# An antibody Fv against a KH type-2 domain-containing protein

The surface that this antibody Fv covers is largely helical, with acidic side chains across its middle and hydrophobic and basic residues at its edges. It belongs to a KH type-2 domain-containing protein from Pentapetalae. The structures shown here are computed, and every effect on binding is likewise a prediction rather than a measurement.

Target sequence: MHKEAVKRPWDEDPFTLTEEVMKNISLEVVREKLLDHVHQEIPYNIEHRLVDWKELRDSSLRIEQHFITPKMSQRKILVGKKGSKIGRIGLEANEELRSIFKRNVHLILMVRLKS

Starting design: VH: EVQLVQSGAEVKKPGASVKVSCKASGYTSSVYLMYWVRQAPGQGLEWIGEILTRFGRTNFNEKFKSRATLTVDTSTSTAYLELSSLRSEDTAVYYCARGSTLQYWGQGTLVTVSS VL: DIQMTQSPSSLSASVGDRVTITCKASQNIDNYLAWFQQKPGKAPKGLIYSASYLQSGVPSRFSGSGSGTDFTLTISSLQPEDFATYYCQQRNSYPWTFGQGTKVEIK

Co-folded model of the target and the binder:
């Protein structure tokens, strides 16, 4: 277990998440929302990468993640009609990450074809 | 999809404690927020607190902070709310709910506090 | 604590009516507002998050609008299954607080 915060006897729950832990959480949350929306249609071997992570001046987080599919048909399924499926995944994940990280999140999801 | 199943109804005397369980099933991330909300008979909804699973980080409504304890047993995927020093005004249905959009709710647990 | 005040407390409407419910926050909450539907004996069901985004599986007759302190839930054409109590909730600041509810009854 990786912990960043010093546990103090006078604080009920002083834990602070490290950047490394937050990056891992962001991938897990996005994967859950992916599986909520496309579980029956996507094989287990879709690549999923954290591509960019930046704290902005207002303390918000810009997070960019990519799904990399081996086939165009898988990309089309994940993107959905007019981007509706990937957009829904992104919105739901963004709301969850905001709650977990206690700061605004600007999550960008892209689906790429493996080349 | 996630399902949340709560423990059965409880009848308690003033001054006692109650521990309500909420078992999650279905595919899920190991990291999520579990919320606890209550509803007194004929009344609205009241947020009690939340716990970030895996890390144990909690946030409470100050009204409950001195009497409420939130825990998670990750091996059984079960969250618990313990409320101590019960009073008659604690009579309510207690709900667990999951995710920042509160998409998944348990069926509720009626806790009745009477002398 | 941020107080959320819903109006009206109850209303009667007929199938097909346009229904509007308002929620007012005691201070700015940007767009961090959610709407829920609850039927008797059931847990609440999420309808709208971030003021205007429809939860998956929620019919398009539901819509949300507003930002800052004034928010609106609209049902464009009321259906029999929409008779329920509706709650707003702010998620801008701890503690997360709910409005007192609006009961929508059959006329």

Heavy- and light-chain residues carry the prefixes H: and L:, while target residues have none. Numbering is sequential along each chain. Each variant is built on the running best, initially the starting design, and compared with it.

## The polar contacts and the Ile100 patch

The first variant combines H:R98Y with L:Y32D and is predicted to bind worse. In CDR-H3, a salt bridge to Glu32 gives way to a hydrogen bond and packing. In CDR-L1, aspartate forms a salt bridge with the target's Arg98 but gives up the tyrosine's packing there and its hydrogen bond to Asn104. The new charge pairing apparently does not cover these losses.

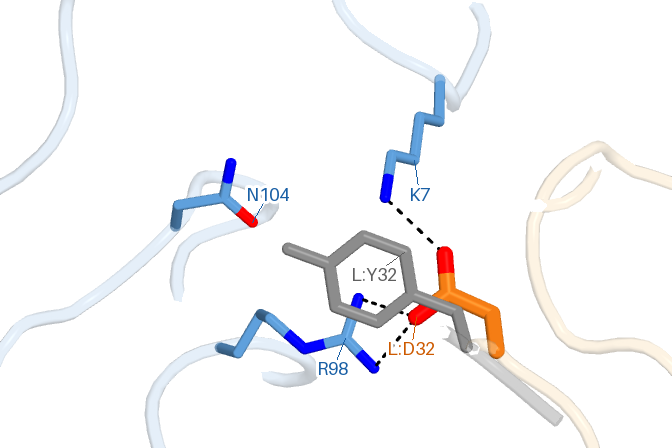
Close-up of L:Y32D near Arg98 and Asn104, with the old side chain gray, the new one orange and target residues blue. These views use one predicted model apiece and draw its polar contacts as dashes; the text follows the consensus of the predictions, so the two can differ.

H:S100T with L:Y49H leaves predicted binding about the same. Threonine stays against Glu95 but loses the serine's contacts with Glu96, and the framework histidine only grazes Glu92, where tyrosine packed. These contacts seem dispensable, and the starting design stays in place.

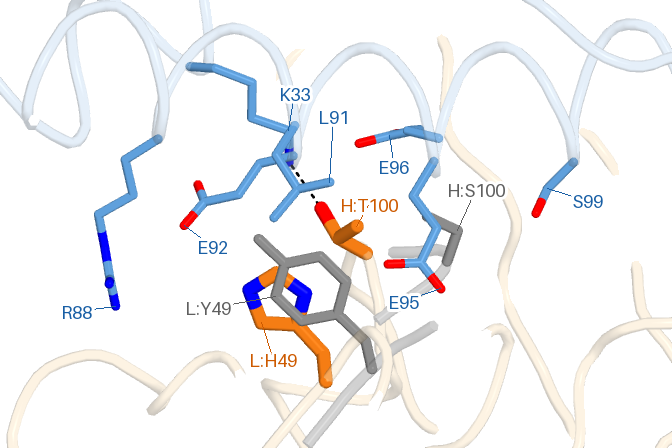
H:S100T and L:Y49H beside Leu91, Glu92, Glu95 and Glu96.

For H:T28S with H:L52I, the predicted effect is strongly negative. H:Thr28 only brushes Glu32, whereas H:Leu52 in CDR-H2 lies against both Leu17 and Ile100. Isoleucine, which branches closer to the backbone, keeps only Ile100. H:Leu33 also loses Ser99, and H:Ser29 its hydrogen bond to Glu28. A poorer hydrophobic fit is the likely cause, although the replacements are not separated.

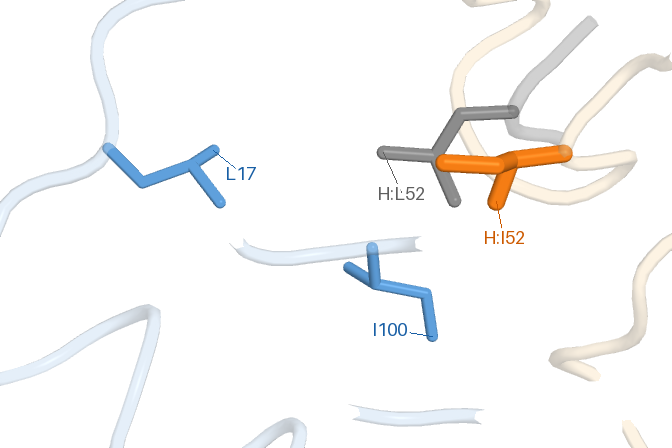
H:L52I with Leu17 and Ile100.

## The Glu28 helix and its hydrophobic flank

The variant carrying H:S29R and H:Q103K is predicted to bind better and becomes the running best. Serine in CDR-H1 offers a hydrogen bond to Glu28; arginine instead lies along Glu28, Val29 and Glu32 and forms salt bridges with Glu32 and Glu96, despite the nearby Lys33. Position H:103 has no steady contact before or after. Added positive charge plausibly suits this acidic surface, and either replacement may contribute.

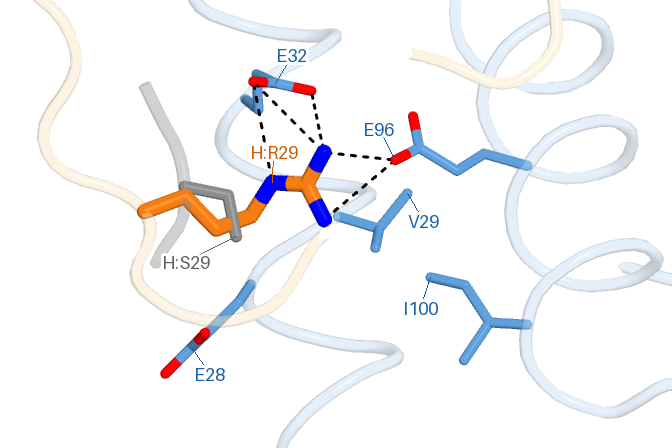
H:S29R among Glu28, Val29, Glu32 and Glu96.

H:F55Y with L:S56T is predicted to be tolerated, without a gain. The tyrosine still covers Leu17 and Val21, though no longer Phe15, and position L:56 touches the target only lightly either way. The hydrophobic flank appears to accept either aromatic ring.

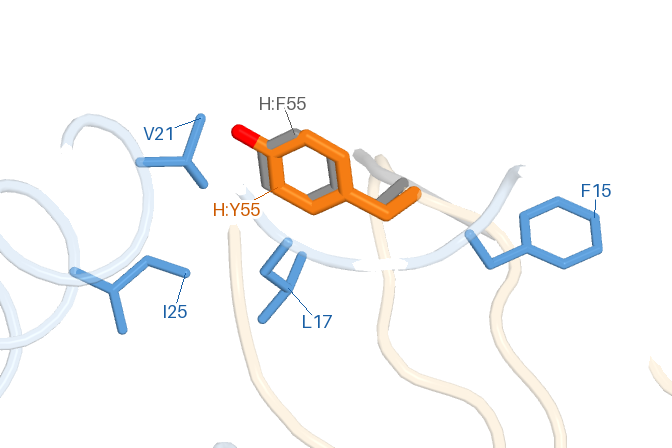
H:F55Y near Phe15, Leu17, Val21 and Ile25.

Predicted binding is also little changed by H:R29N with H:Y35L. Asparagine trades the arginine's salt bridges for hydrogen bonds to Glu32 and the Glu28 backbone, while leucine drops a faint contact with Ser99. H:Arg54 gains a salt bridge to Glu28 and H:Phe55 reaches Ile25, which may compensate. Charge at H:29 thus seems not to be essential, though the running best keeps it.

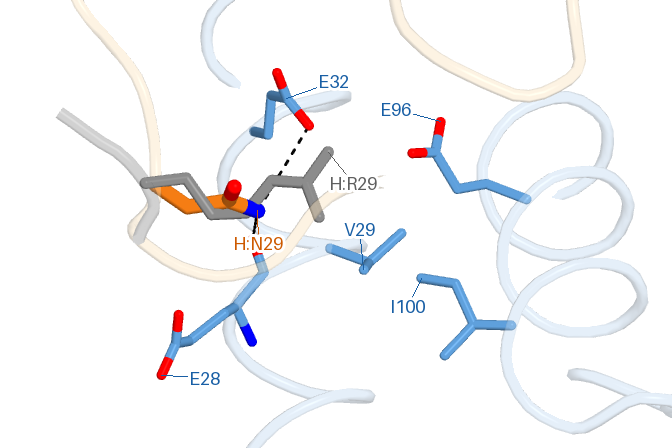
H:R29N with Glu28, Val29, Glu32 and Glu96.

## The Arg98 edge and the surface under CDR-H1

Together, H:T58Y and L:Y32W are predicted to be damaging. Position H:58 stays clear of the target. Tryptophan still packs against Arg98 but loses the tyrosine's hydrogen bonds to Arg98 and Asn104. The pose shifts, gaining some polar contacts and losing others, so the larger ring may fit this edge less well.

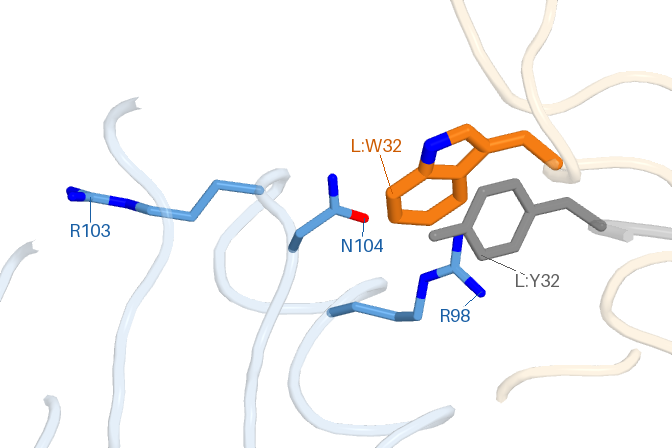
L:Y32W beside Arg98, Arg103 and Asn104.

The predicted effect of H:Y27T with H:Y35Q is neutral, and neither is kept. Packing on Glu32 fades to a light touch, and the marginal contact with Ser99 disappears. Both CDR-H1 tyrosines appear peripheral.

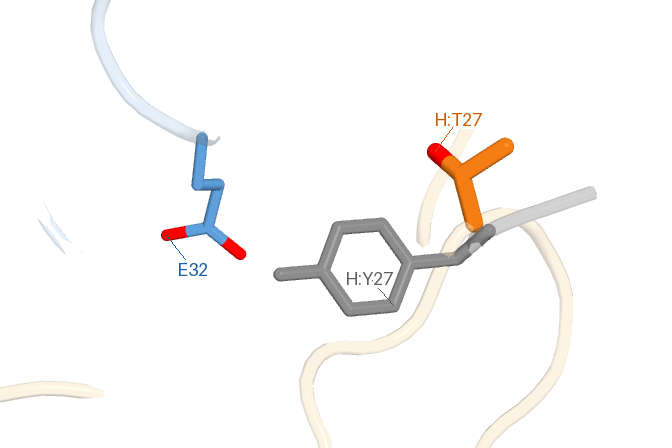
H:Y27T next to Glu32.

With H:S30N and H:V31Y, predicted binding is weaker. Asparagine hydrogen-bonds to Glu28, which serine merely grazes, and tyrosine packs on Ile25 as valine does. Elsewhere, L:Tyr94 loses its packing on Lys102. The local contacts do not explain the decline.

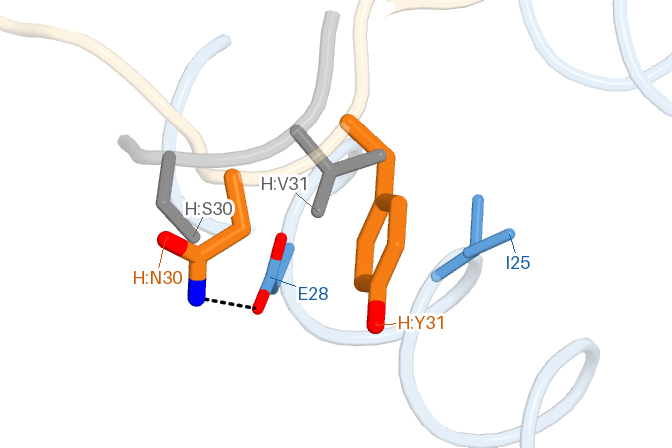
H:V31Y and H:S30N with Ile25 and Glu28.

H:Y27H with H:G99K is predicted to bind about as well as the running best, which is unchanged. Histidine loses the packing on Glu32. Lysine, replacing a CDR-H3 glycine that skims Glu96, forms salt bridges with Glu32 and Asp36 but comes close to Lys33. Repulsion or the cost of desolvation may offset the new pairings.

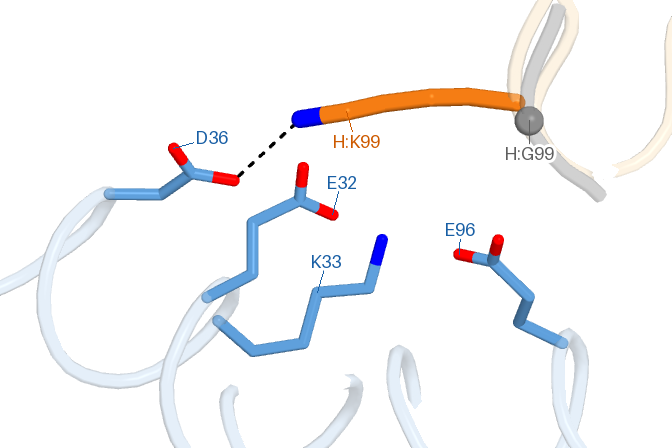
H:G99K among Glu32, Lys33, Asp36 and Glu96.

The variant with H:V31Y and H:F55K is expected to be a weaker binder. Tyrosine adds Val21 to the existing Ile25 contact, but lysine keeps only Leu17 from the phenylalanine's patch of Phe15, Leu17 and Val21. A flexible, charged side chain is probably a poor cover for that surface. H:V31Y is also suspect, since both variants containing it are predicted to bind worse.

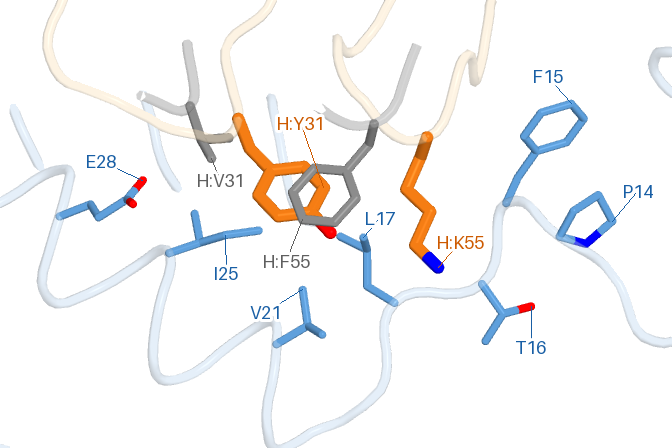
H:F55K and H:V31Y near Phe15, Leu17, Val21 and Ile25.

## Glu95, Lys102 and the acidic cluster

H:S100N with L:N92E makes no clear difference to predicted binding and is not carried forward. Asparagine hydrogen-bonds to Glu95 in place of the serine's bond to the Glu96 backbone. The CDR-L3 glutamate bonds to Arg98 through backbone rather than a salt bridge, and the pose shifts. The contacts seem rearranged more than improved.

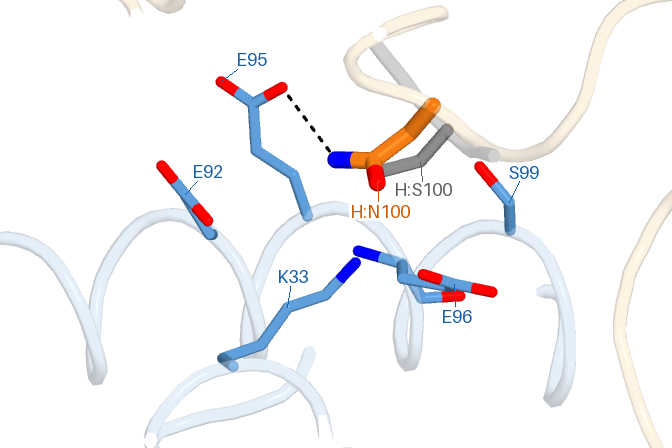
H:S100N with Glu92, Glu95, Glu96 and Ser99.

H:T101S with L:N31S is predicted to be advantageous, giving a new running best. Threonine only brushes Glu95, whereas the serine residue makes a backbone hydrogen bond to it. L:Arg91 gains a salt bridge to the same glutamate, as L:Ser50 loses its hydrogen bond there. Position L:31 has no steady contact, so a plausible reading is that removing a methyl group lets CDR-H3 settle against Glu95.

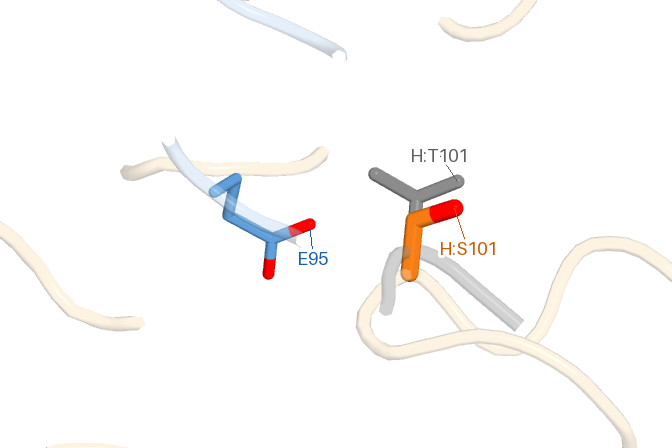
H:T101S beside Glu95.

Predicted binding is stronger with L:Q55R and L:Y94L, and both enter the running best. The CDR-L2 arginine just reaches Glu92, where glutamine has no steady contact. Leucine largely withdraws from Lys102, and H:Glu50 gains a salt bridge to that lysine. This pairing and the added positive charge may explain the gain, which comes even though L:Tyr32 loses its hydrogen bonds to Arg98 and Asn104.

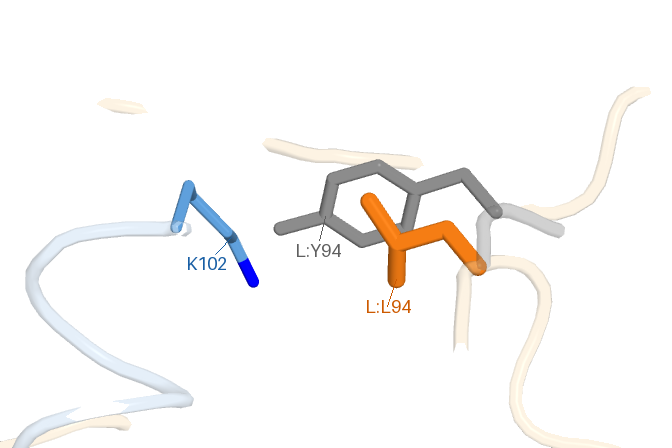
L:Y94L next to Lys102.

H:R54G with L:R91N is predicted to be tolerated, and the running best stands. Salt bridges to Glu4 and Glu95 disappear, as does the bond from H:Ser101. Asparagine, however, hydrogen-bonds to Glu95 and preserves the backbone bond to Arg98, while L:Asn92 gains a bond to Arg98. Neutral polar contacts can apparently substitute here.

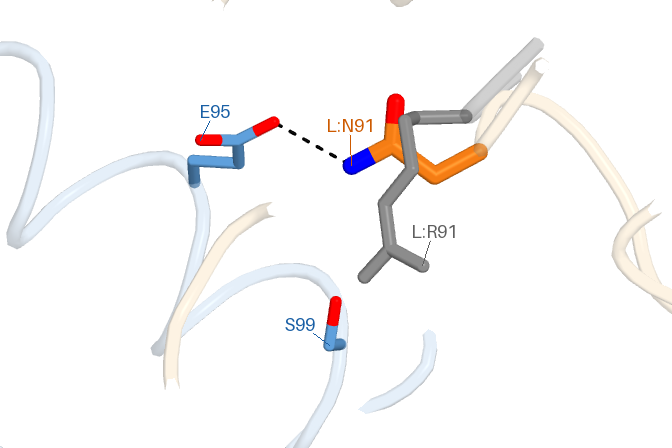
L:R91N with Glu95 and Ser99.

For H:R29S with H:G99R, the predicted effect is negative. Serine keeps only packing on Glu32, and the new arginine finds no steady partner. The pose shifts, removing the H:Ser101 bond to Glu95 and a salt bridge that H:Lys103 has by now formed with Asp36. The placement of positive charge seems to matter, since the net charge is unchanged.

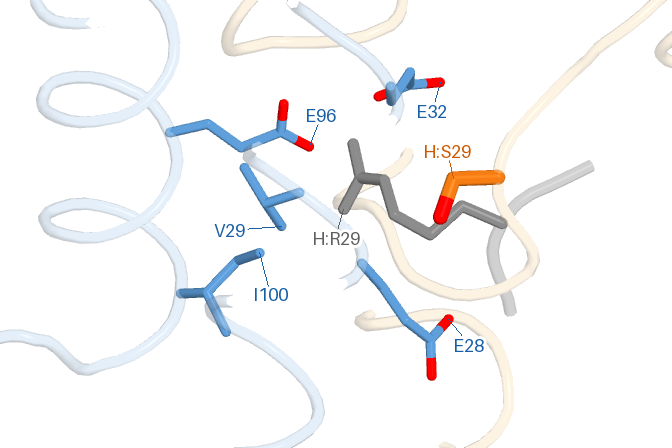
H:R29S near Glu28, Val29, Glu32 and Glu96.

## The interface as a whole

The best design carries H:S29R, H:T101S, H:Q103K, L:N31S, L:Q55R and L:Y94L. It is predicted to bind far better than the starting design, and its interface is modelled with confidence.

Final design: VH: EVQLVQSGAEVKKPGASVKVSCKASGYTRSVYLMYWVRQAPGQGLEWIGEILTRFGRTNFNEKFKSRATLTVDTSTSTAYLELSSLRSEDTAVYYCARGSSLKYWGQGTLVTVSS VL: DIQMTQSPSSLSASVGDRVTITCKASQNIDSYLAWFQQKPGKAPKGLIYSASYLRSGVPSRFSGSGSGTDFTLTISSLQPEDFATYYCQQRNSLPWTFGQGTKVEIK

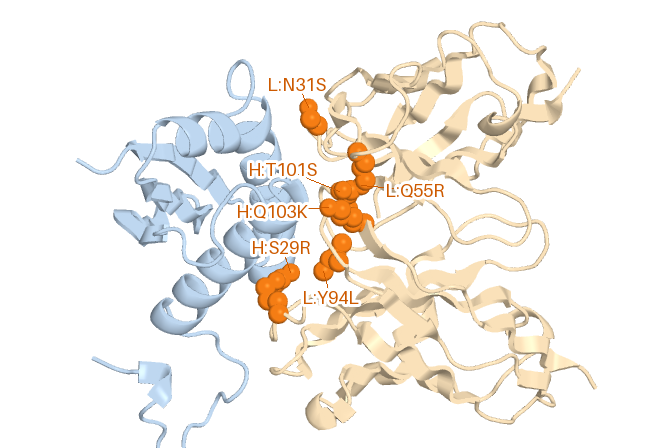
The whole final complex, with the target pale blue, the binder pale orange and side chains that differ from the start as orange spheres.

The predictions favor well-placed positive charge over the acidic helices: H:Arg29 at Glu32 and Glu96, H:Arg98 at Glu32, and H:Lys103 at Asp36 and Glu92. Glu95 is served by a small serine at H:101 and a hydrogen-bond donor at L:91. Asparagine appears acceptable at both H:29 and L:91. The hydrophobic flank suits leucine at H:52, an aromatic ring at H:55 and compact valine at H:31. On the basic edge, the favored arrangement has L:Tyr32 against Arg98 and H:Glu50 paired with Lys102, with leucine at L:94.

Because every replacement is made in a pair, individual credit remains an inference. With that caveat, the predictions argue most strongly against isoleucine at H:52, and also against lysine at H:55, tyrosine at H:31 or H:98, aspartate or tryptophan at L:32, and moving the arginine from H:29 to H:99.